The damage-inducible protein DinB, from bacteria, poses a mixed chemical problem. Its site sets aromatic and aliphatic side chains beside histidines and charged groups, so a binder must cover greasy surface without stranding polar atoms away from water.

The target sequence: MTPEQAQVVVQLYCQDAATEAPTTRKVIAAVPAAKGAYAPHPTSTSALDLAWHIASSEVWFLNGVAAGNFPMEENKRPDSVRTPADVLAWYDSHFGPALEAARNISPELAAREIDFFGVVKLPNALYLGFMIKHSVHHRGQLSAYLRPMGAKVPSIYGGSADEPFEAAAATA

The starting binder, a 116-residue nanobody: QLQLVESGGGLVQAGGSLRLSCTASGSTFAMGWFRQGPGKEREFVAVIFVIFGDTYYVDSVKGRFTISRDNAKNTLYLQMNSLKSEDTAVYYCAALEDMYKGKKYWGKGTRVTVSS

Computed backbone of the complex, before any changes:
């Protein structure tokens, strides 16, 4: 991948991340404050931990791309993040700066092959694609938790039973 | 502790095929194959990102090797076709349990010998 190609890929994925963030925020916001411990099965991730995983993983990928390095870390939900509102507040304060850091990397850094824990070594720009796929996948998972929790399901890429196309067009 | 158990290695003539298997004892974020030829360092062969299904290969095996996973059996496969003598190596299954911790788990390896 040339630096010029990688720069275009970074801009495309960062625009996608910016476009997706309001929808991701809506799905997290739909989790009832009292239902954070809900999981569809005892071995499943809870709604609150899944919301945290979505938000924290986006920031982790964006910062990793910006730094050209994916450090090992325990991404445990902080003790201060106890509700969906706490996850949203954290997301709102961390996503924007992380997105801008990734958006502004040099073409050389965008094209640089970056090690991902010794499993694969890819052009840095391609890890933004992982971030988007990971976020969209888990957002779909969390959305599927909502109705069993007695919550409304927001629109994602189209209408839902609770939120027809009008709301999706208004928040895009 | 995540455990990985490989099988399927053996002796095969050039142009032949083998299928390697690796069963994982628990959840994984990514699974892949590495190999170590005589007197060489361990090198990446192929990886699958379990949730996404995305696959990546080293250039020397593209079009000849196919990585896949059976989620129900928690088993990783490597279908190796059109084998060449340079594919002779010990093949290791590897896994990342978690996206963030970065700890790799390794199988014991299975030997593949390609005779010409």
């Amino acid at each position: 991948m040339t630096p010029e190609q990688a720069q275009v890929v970074v801009q495309l994925y960062c625009q996608d991340a910016a476009t997706e963030a309001p929808t991701t925020r809506k799905v997290i916001a739909a989790v009832p404050a009292a239902k954070g411990a809900y999981a569809p099965h005892p071995t499943s991730t809870s709604a609150l931990d899944l919301a945290w995983h979505i938000a924290s993983s986006e920031v982790w990928f964006l910062n990793g791309v910006a730094a050209g390095n994916f450090p090992m870390e325990e991404n445990k939900r902080p003790d201060s993040v106890r509700t969906p509102a706490d996850v949203l507040a954290w997301y709102d304060s961390h996503f924007g700066p992380a997105l801008e850091a990734a958006r502004n990397i040099s073409p050389e850094l965008a094209a640089r092959e970056i090690d991902f824990f010794g499993v694969v070594k890819l052009p840095n720009a391609l890890y933004l694609g992982f971030m988007i796929k990971h976020s969209v996948h888990h957002r779909g998972q969390l959305s599927a938790y909502l109705r069993p929790m007695g919550a409304k399901v927001p629109s994602i890429y189209g209408g839902s039973a609770d939120e027809p196309f009008e709301a999706a067009a208004a928040t895009a | 502790q995540l455990q990985l158990v490989e099988s399927g290695g053996g002796l095969v003539q050039a142009g032949g095929s083998l299928r390697l298997s690796c069963t994982a004892s628990g959840s994984t974020f990514a699974m892949g194959w590495f190999r170590q030829g005589p007197g060489k360092e361990r090198e990446f062969v192929a990886v699958i990102f379990v949730i996404f299904g995305d696959t990546y290969y080293v250039d020397s095996v593209k079009g000849r090797f196919t990585i896949s996973r059976d989620n129900a059996k928690n088993t990783l496969y490597l279908q190796m076709n059109s084998l060449k003598s340079e594919d002779t190596a010990v093949y290791y299954c590897a896994a990342l349990e978690d996206m963030y911790k970065g700890k790799k788990y390794w199988g014991k390896g299975t030997r593949v010998t390609v005779s010409s």

Every structure here, and every gain or loss in binding, is a computed estimate rather than a measurement. Numbering runs sequentially along each chain, not by an antibody scheme. Replacements are always in the binder, and their contact partners belong to the target. Each mutant is built on and compared with the current lead, initially the starting nanobody.

Is binding better after changing lysine 101 to isoleucine, glycine 102 to isoleucine and lysine 104 to tyrosine? The starting nanobody has no reliable placement on DinB, so its contacts are unknown. Binding is predicted to be worse. The mutant cannot be placed reliably either, leaving the loss unexplained.

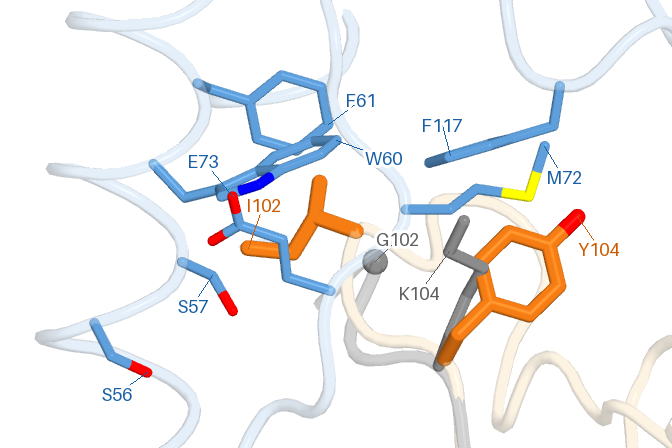
Lysine 104 to tyrosine and glycine 102 to isoleucine near target Trp60, Met72 and Phe117, with the old binder overlaid on the new pose (old side chains gray, new orange, target blue). Each close-up shows one of several predicted models, with close polar atoms joined by dashes; only those that persist from model to model count as bonds in the text.

In what direction would valine 47 to alanine, isoleucine 51 to leucine and tyrosine 56 to leucine move binding? Downward, by prediction. Neither design settles into a trustworthy pose, so contacts offer no explanation.

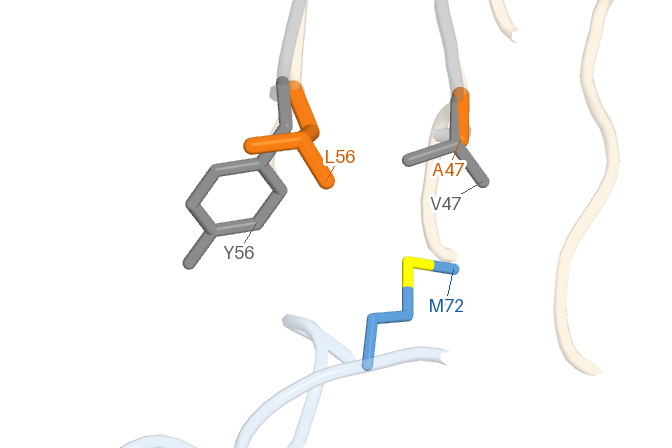
Tyrosine 56 to leucine and valine 47 to alanine with target Met72, the old binder overlaid on the new pose.

Should aspartate 54 to asparagine and aspartate 98 to glutamate go forward? Yes; they boost predicted binding, and this mutant becomes the current lead. A defined pose appears, with binder Asn54 hydrogen bonding to target Lys133, while binder Glu98 finds no lasting partner. The hydrogen bond may help, but neither replacement is tested alone.

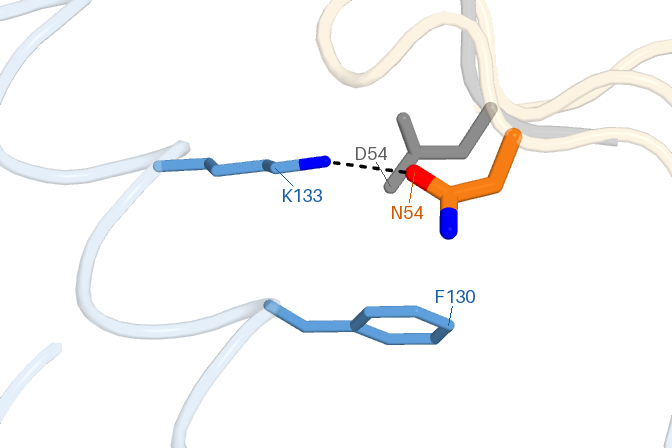
Aspartate 54 to asparagine beside target Phe130 and Lys133.

What do valine 47 to alanine, isoleucine 51 to glutamine and lysine 101 to alanine do to binding? In the current lead, Val47 rests against target Val119, Ile51 lies against His137 and His138, and Lys101 forms a salt bridge with Glu74. The replacements impair modelled binding, and the pose becomes uncertain. Lost nonpolar packing or the lost charge pair could be responsible.

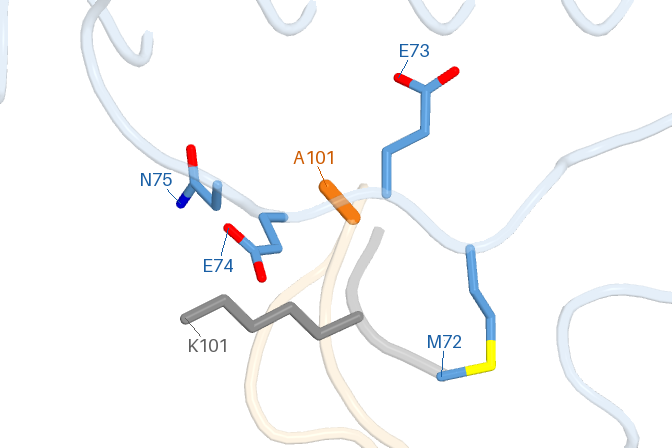
Lysine 101 to alanine by the target loop from Met72 to Asn75.

What is the expected outcome of methionine 99 to phenylalanine? The methionine nestles among target Ser57, Trp60, Phe61 and His134. Diminished binding is expected, with no dependable pose. A rigid ring may fit poorly where a flexible chain can bend around aromatic neighbors.

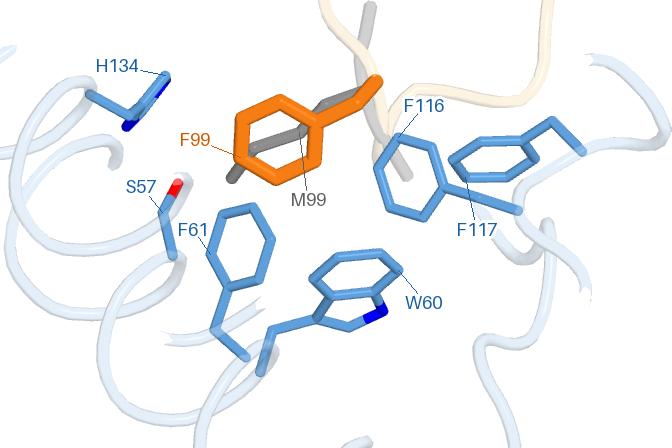
Methionine 99 to phenylalanine among target Trp60, Phe61 and His134.

Is binding better after methionine 99 to tryptophan and lysine 103 to leucine, or not? Met99 occupies that same niche, while Lys103 only grazes target Met72. It is predicted to be far worse, and the placement is again unclear. A second aromatic setback at position 99 suggests crowding, although the leucine may contribute.

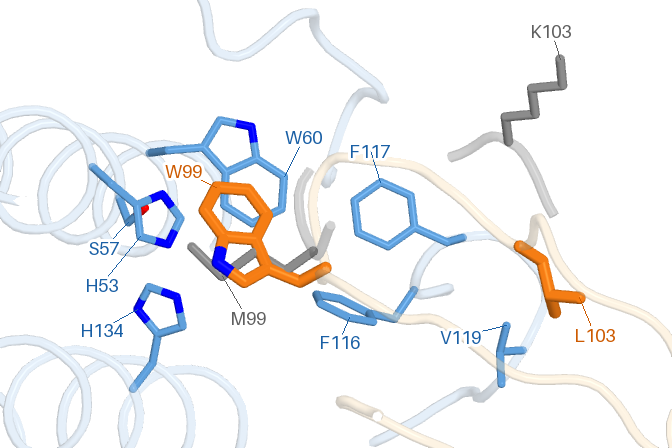
Methionine 99 to tryptophan and lysine 103 to leucine near target Trp60, Phe116 and Phe117.

Which way would isoleucine 51 to leucine and tyrosine 56 to glutamate move binding? Ile51 meets target His137 and His138, and Tyr56 covers Val120 and Leu122. Predicted binding moves sharply downward, without a credible pose. A carboxylate probably suits that greasy patch badly, though altered branching at position 51 could also matter.

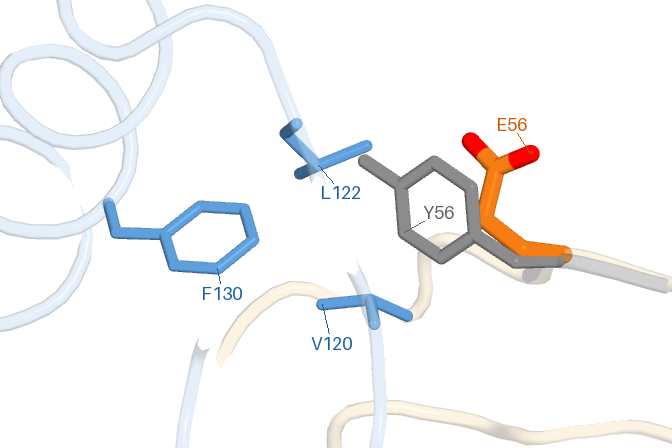
Tyrosine 56 to glutamate, overlaid on the earlier pose beside target Val120, Leu122 and Phe130.

Should tyrosine 100 to serine be kept? The tyrosine hydrogen bonds to target His53 and Asn75, packs against both and Trp60, and pairs its backbone with that of Glu73. No; the replacement undermines computed binding and leaves the pose unresolved. Serine retains a hydroxyl but probably lacks the reach to span these partners.

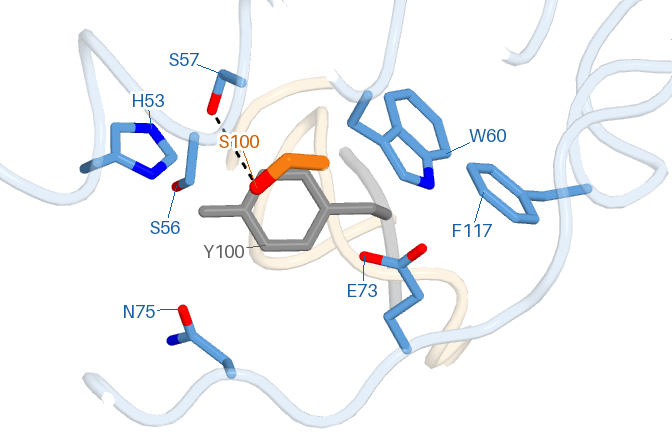
Tyrosine 100 to serine near target His53, Trp60, Glu73 and Asn75.

What does phenylalanine 52 to isoleucine do to binding? The ring sits against target Phe130, Lys133 and His134. The replacement enhances predicted binding and joins the current lead. Ile52 touches the same residues, so the contacts alone do not explain the gain; a smaller, branched group may fit the helix more comfortably.

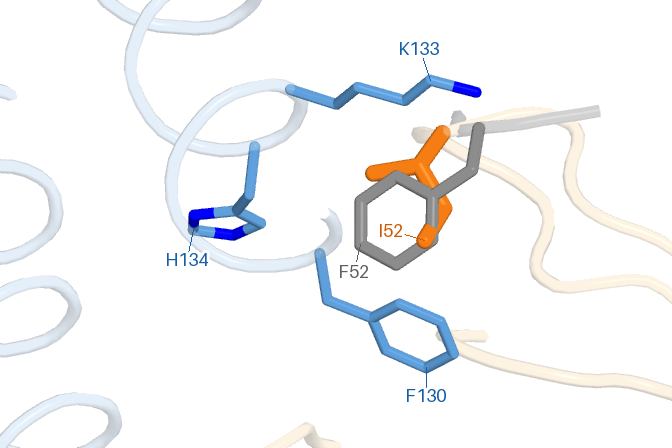
Phenylalanine 52 to isoleucine against target Phe130, Lys133 and His134.

What should we expect from glycine 102 to asparagine? The glycine lightly brushes target Met72 and Phe117. Greatly diminished binding is predicted. Yet Asn102 packs against both, binder Asn54 gains contact with target Phe130, and binder Lys104 with target Val119. The added contacts do not account for the loss; perhaps the loop needs glycine's backbone freedom.

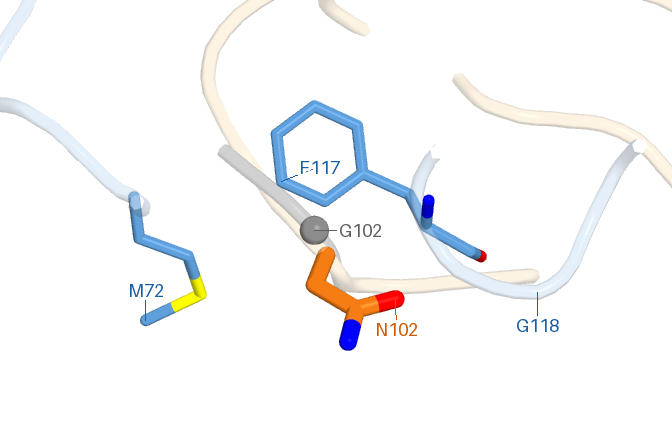
Glycine 102 to asparagine near target Met72, Phe117 and Gly118.

Is binding better after asparagine 54 to threonine and tyrosine 100 to asparagine? Asn54 bonds to target Lys133. Tyr100 now lies against His53, Ser57, Trp60 and Asn75, with hydrogen bonds to Ser56, Ser57, Asn75 and the Glu73 backbone. The prediction is far worse, with no settled pose. Disturbing both polar anchors together may be the cause.

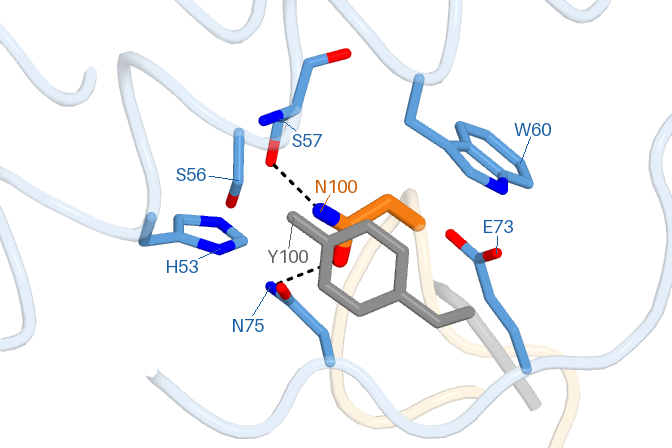
Tyrosine 100 to asparagine near target His53, Ser57, Trp60 and Asn75.

In what direction would phenylalanine 29 to methionine, phenylalanine 49 to glycine and asparagine 54 to phenylalanine move binding? Both original rings touch target Phe116, Phe49 also meets Val120 and Phe130, and Asn54 bonds to Lys133. Modelled binding falls steeply, and the placement becomes unreliable. Stripping aromatic packing and a hydrogen bond is a plausible cause, though their shares cannot be separated.

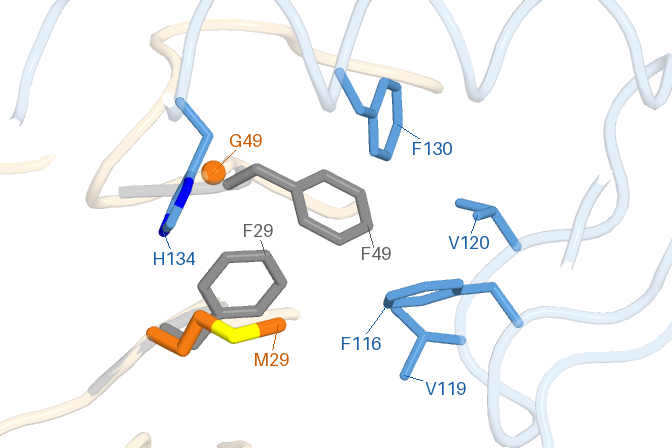
Phenylalanine 29 to methionine and phenylalanine 49 to glycine, overlaid on the earlier pose near target Phe116, Val120 and Phe130.

Should isoleucine 52 to methionine, asparagine 54 to serine and tyrosine 100 to asparagine go into affinity maturation? Ile52 contacts target Phe130, Lys133 and His134, Asn54 bonds to Lys133, and Tyr100 holds its network around Trp60. No; they weaken predicted binding. Met52 loses His134, Ser54 only skims Lys133, and Asn100 retains just packing against Asn75. The thinner interface probably explains the decline.

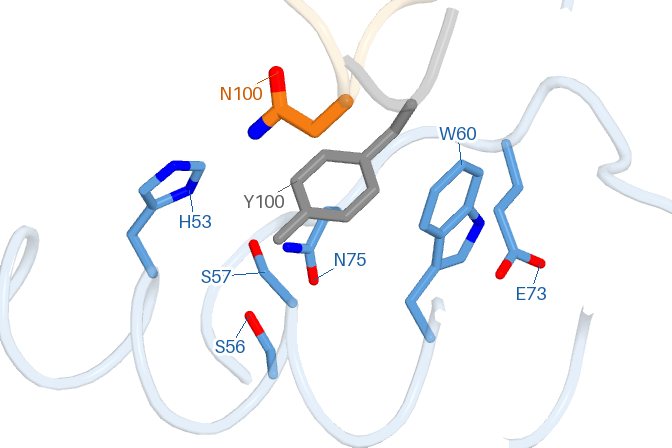
Tyrosine 100 to asparagine with target Ser56, Trp60, Glu73 and Asn75.

How do phenylalanine 49 to tyrosine and isoleucine 51 to tryptophan affect binding? Phe49 sits among target Phe116, Val120 and Phe130, while Ile51 now touches His137. They severely impair computed binding, and no convincing pose remains. A hydroxyl in a nonpolar patch, an oversized indole against the helix, or both may be at fault.

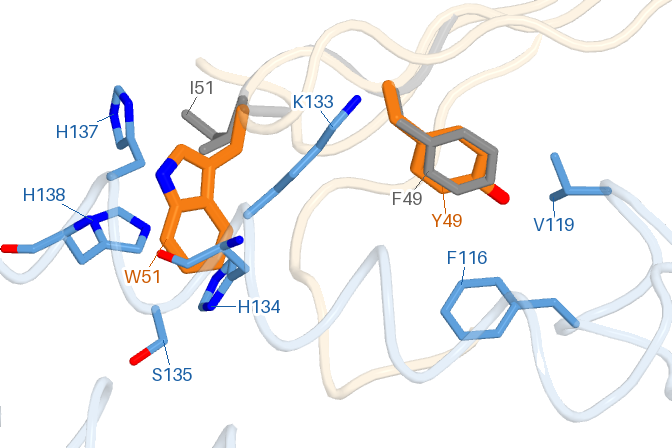
Phenylalanine 49 to tyrosine and isoleucine 51 to tryptophan, overlaid on the earlier pose near target Phe116, His134 and His137.

What is the expected outcome of glutamate 98 to aspartate and tyrosine 100 to lysine? Glu98 has no stable partner, whereas Tyr100 makes its extensive contacts around target Ser57, Trp60 and Asn75. Improved binding is expected, and both replacements enter the current lead. Asp98 touches and hydrogen bonds to Asn75. Lys100 bonds to Ser56, lies along Trp60 and Glu73, keeps the backbone bond with Glu73 and adds a salt bridge to it. Unlike serine or asparagine, lysine offers both length and a complementary charge, which may help, although the aspartate could share the credit.

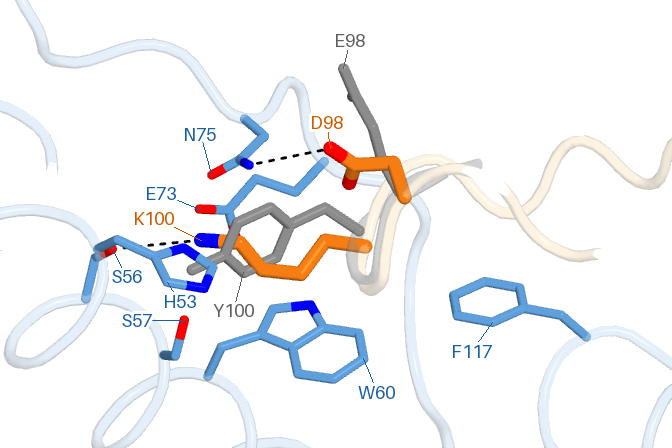
Tyrosine 100 to lysine and glutamate 98 to aspartate near target Ser56, Trp60, Glu73 and Asn75.

Is binding better after valine 50 to threonine, glutamate 97 to aspartate and aspartate 98 to glutamate, or not? Of these, only Asp98 has a steady partner, target Asn75. Better, yes, by prediction, and all three are kept. Thr50 and Asp97 make no persistent contact, but Glu98 now packs against His53 and hydrogen bonds to His53, His134 and His138. Binder Phe29 gains target Phe61 and His134, while binder Met99 leaves Ser57, Trp60 and Phe61 and reaches Thr45. Since glutamate at 98 previously lacked a partner, its new role probably depends on the surrounding replacements repositioning the loop.

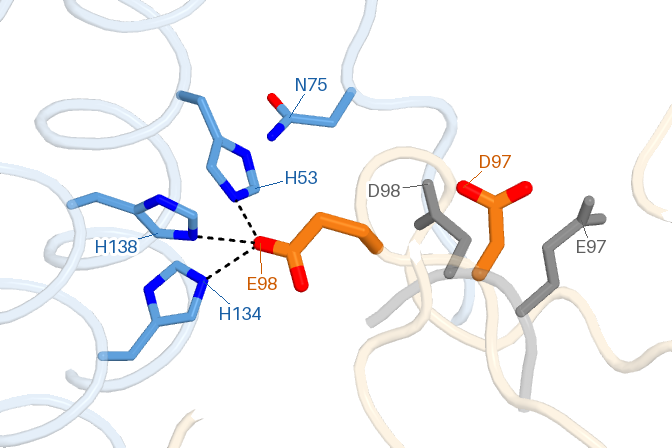
Aspartate 98 to glutamate and glutamate 97 to aspartate near target His53, Asn75, His134 and His138.

This last mutant is the best overall, with a confidently modelled interface and far better predicted binding than the start. It carries valine 50 to threonine, phenylalanine 52 to isoleucine, aspartate 54 to asparagine, glutamate 97 to aspartate, aspartate 98 to glutamate and tyrosine 100 to lysine.

Its sequence: QLQLVESGGGLVQAGGSLRLSCTASGSTFAMGWFRQGPGKEREFVAVIFTIIGNTYYVDSVKGRFTISRDNAKNTLYLQMNSLKSEDTAVYYCAALDEMKKGKKYWGKGTRVTVSS

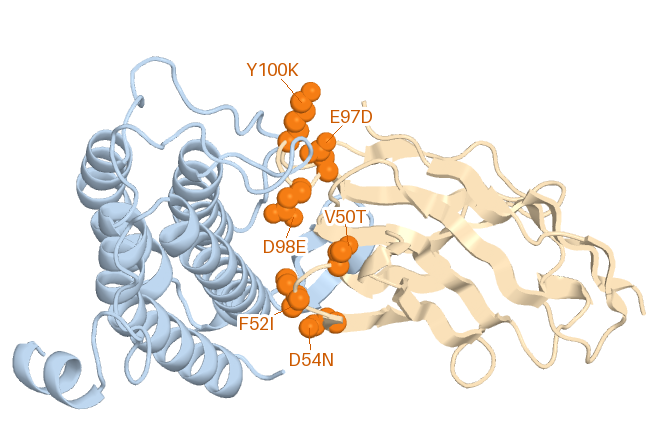
The whole final complex, with DinB pale blue, the binder pale orange and side chains that differ from the start as orange spheres.

The predictions favor a binder that covers DinB's greasy patch with nonpolar and aromatic groups. Binder Phe29, Val47, Phe49, Tyr56 and Leu96 together meet target Phe116, Phe117, Val119, Val120, Leu122 and Phe130. Along the neighboring helix, compact isoleucines at binder positions 51 and 52 fare well, with Asn54 bonding to target Lys133.

For the polar region, the favored binder directs Glu98 into the target's histidine cluster, with a flexible Met99 beside it and lysines at 100 and 101. In the final model it is binder Lys101 that meets target Ser57, Trp60 and Glu73, suggesting a shift along the loop, while binder Lys104 bonds to the backbone of target Phe117.

The predictions disfavor aromatic rings at binder position 99, short polar side chains at 100 and asparagine in place of Gly102. More tentatively, since these come only in combinations, they argue against replacing Phe49, Ile51 or Tyr56.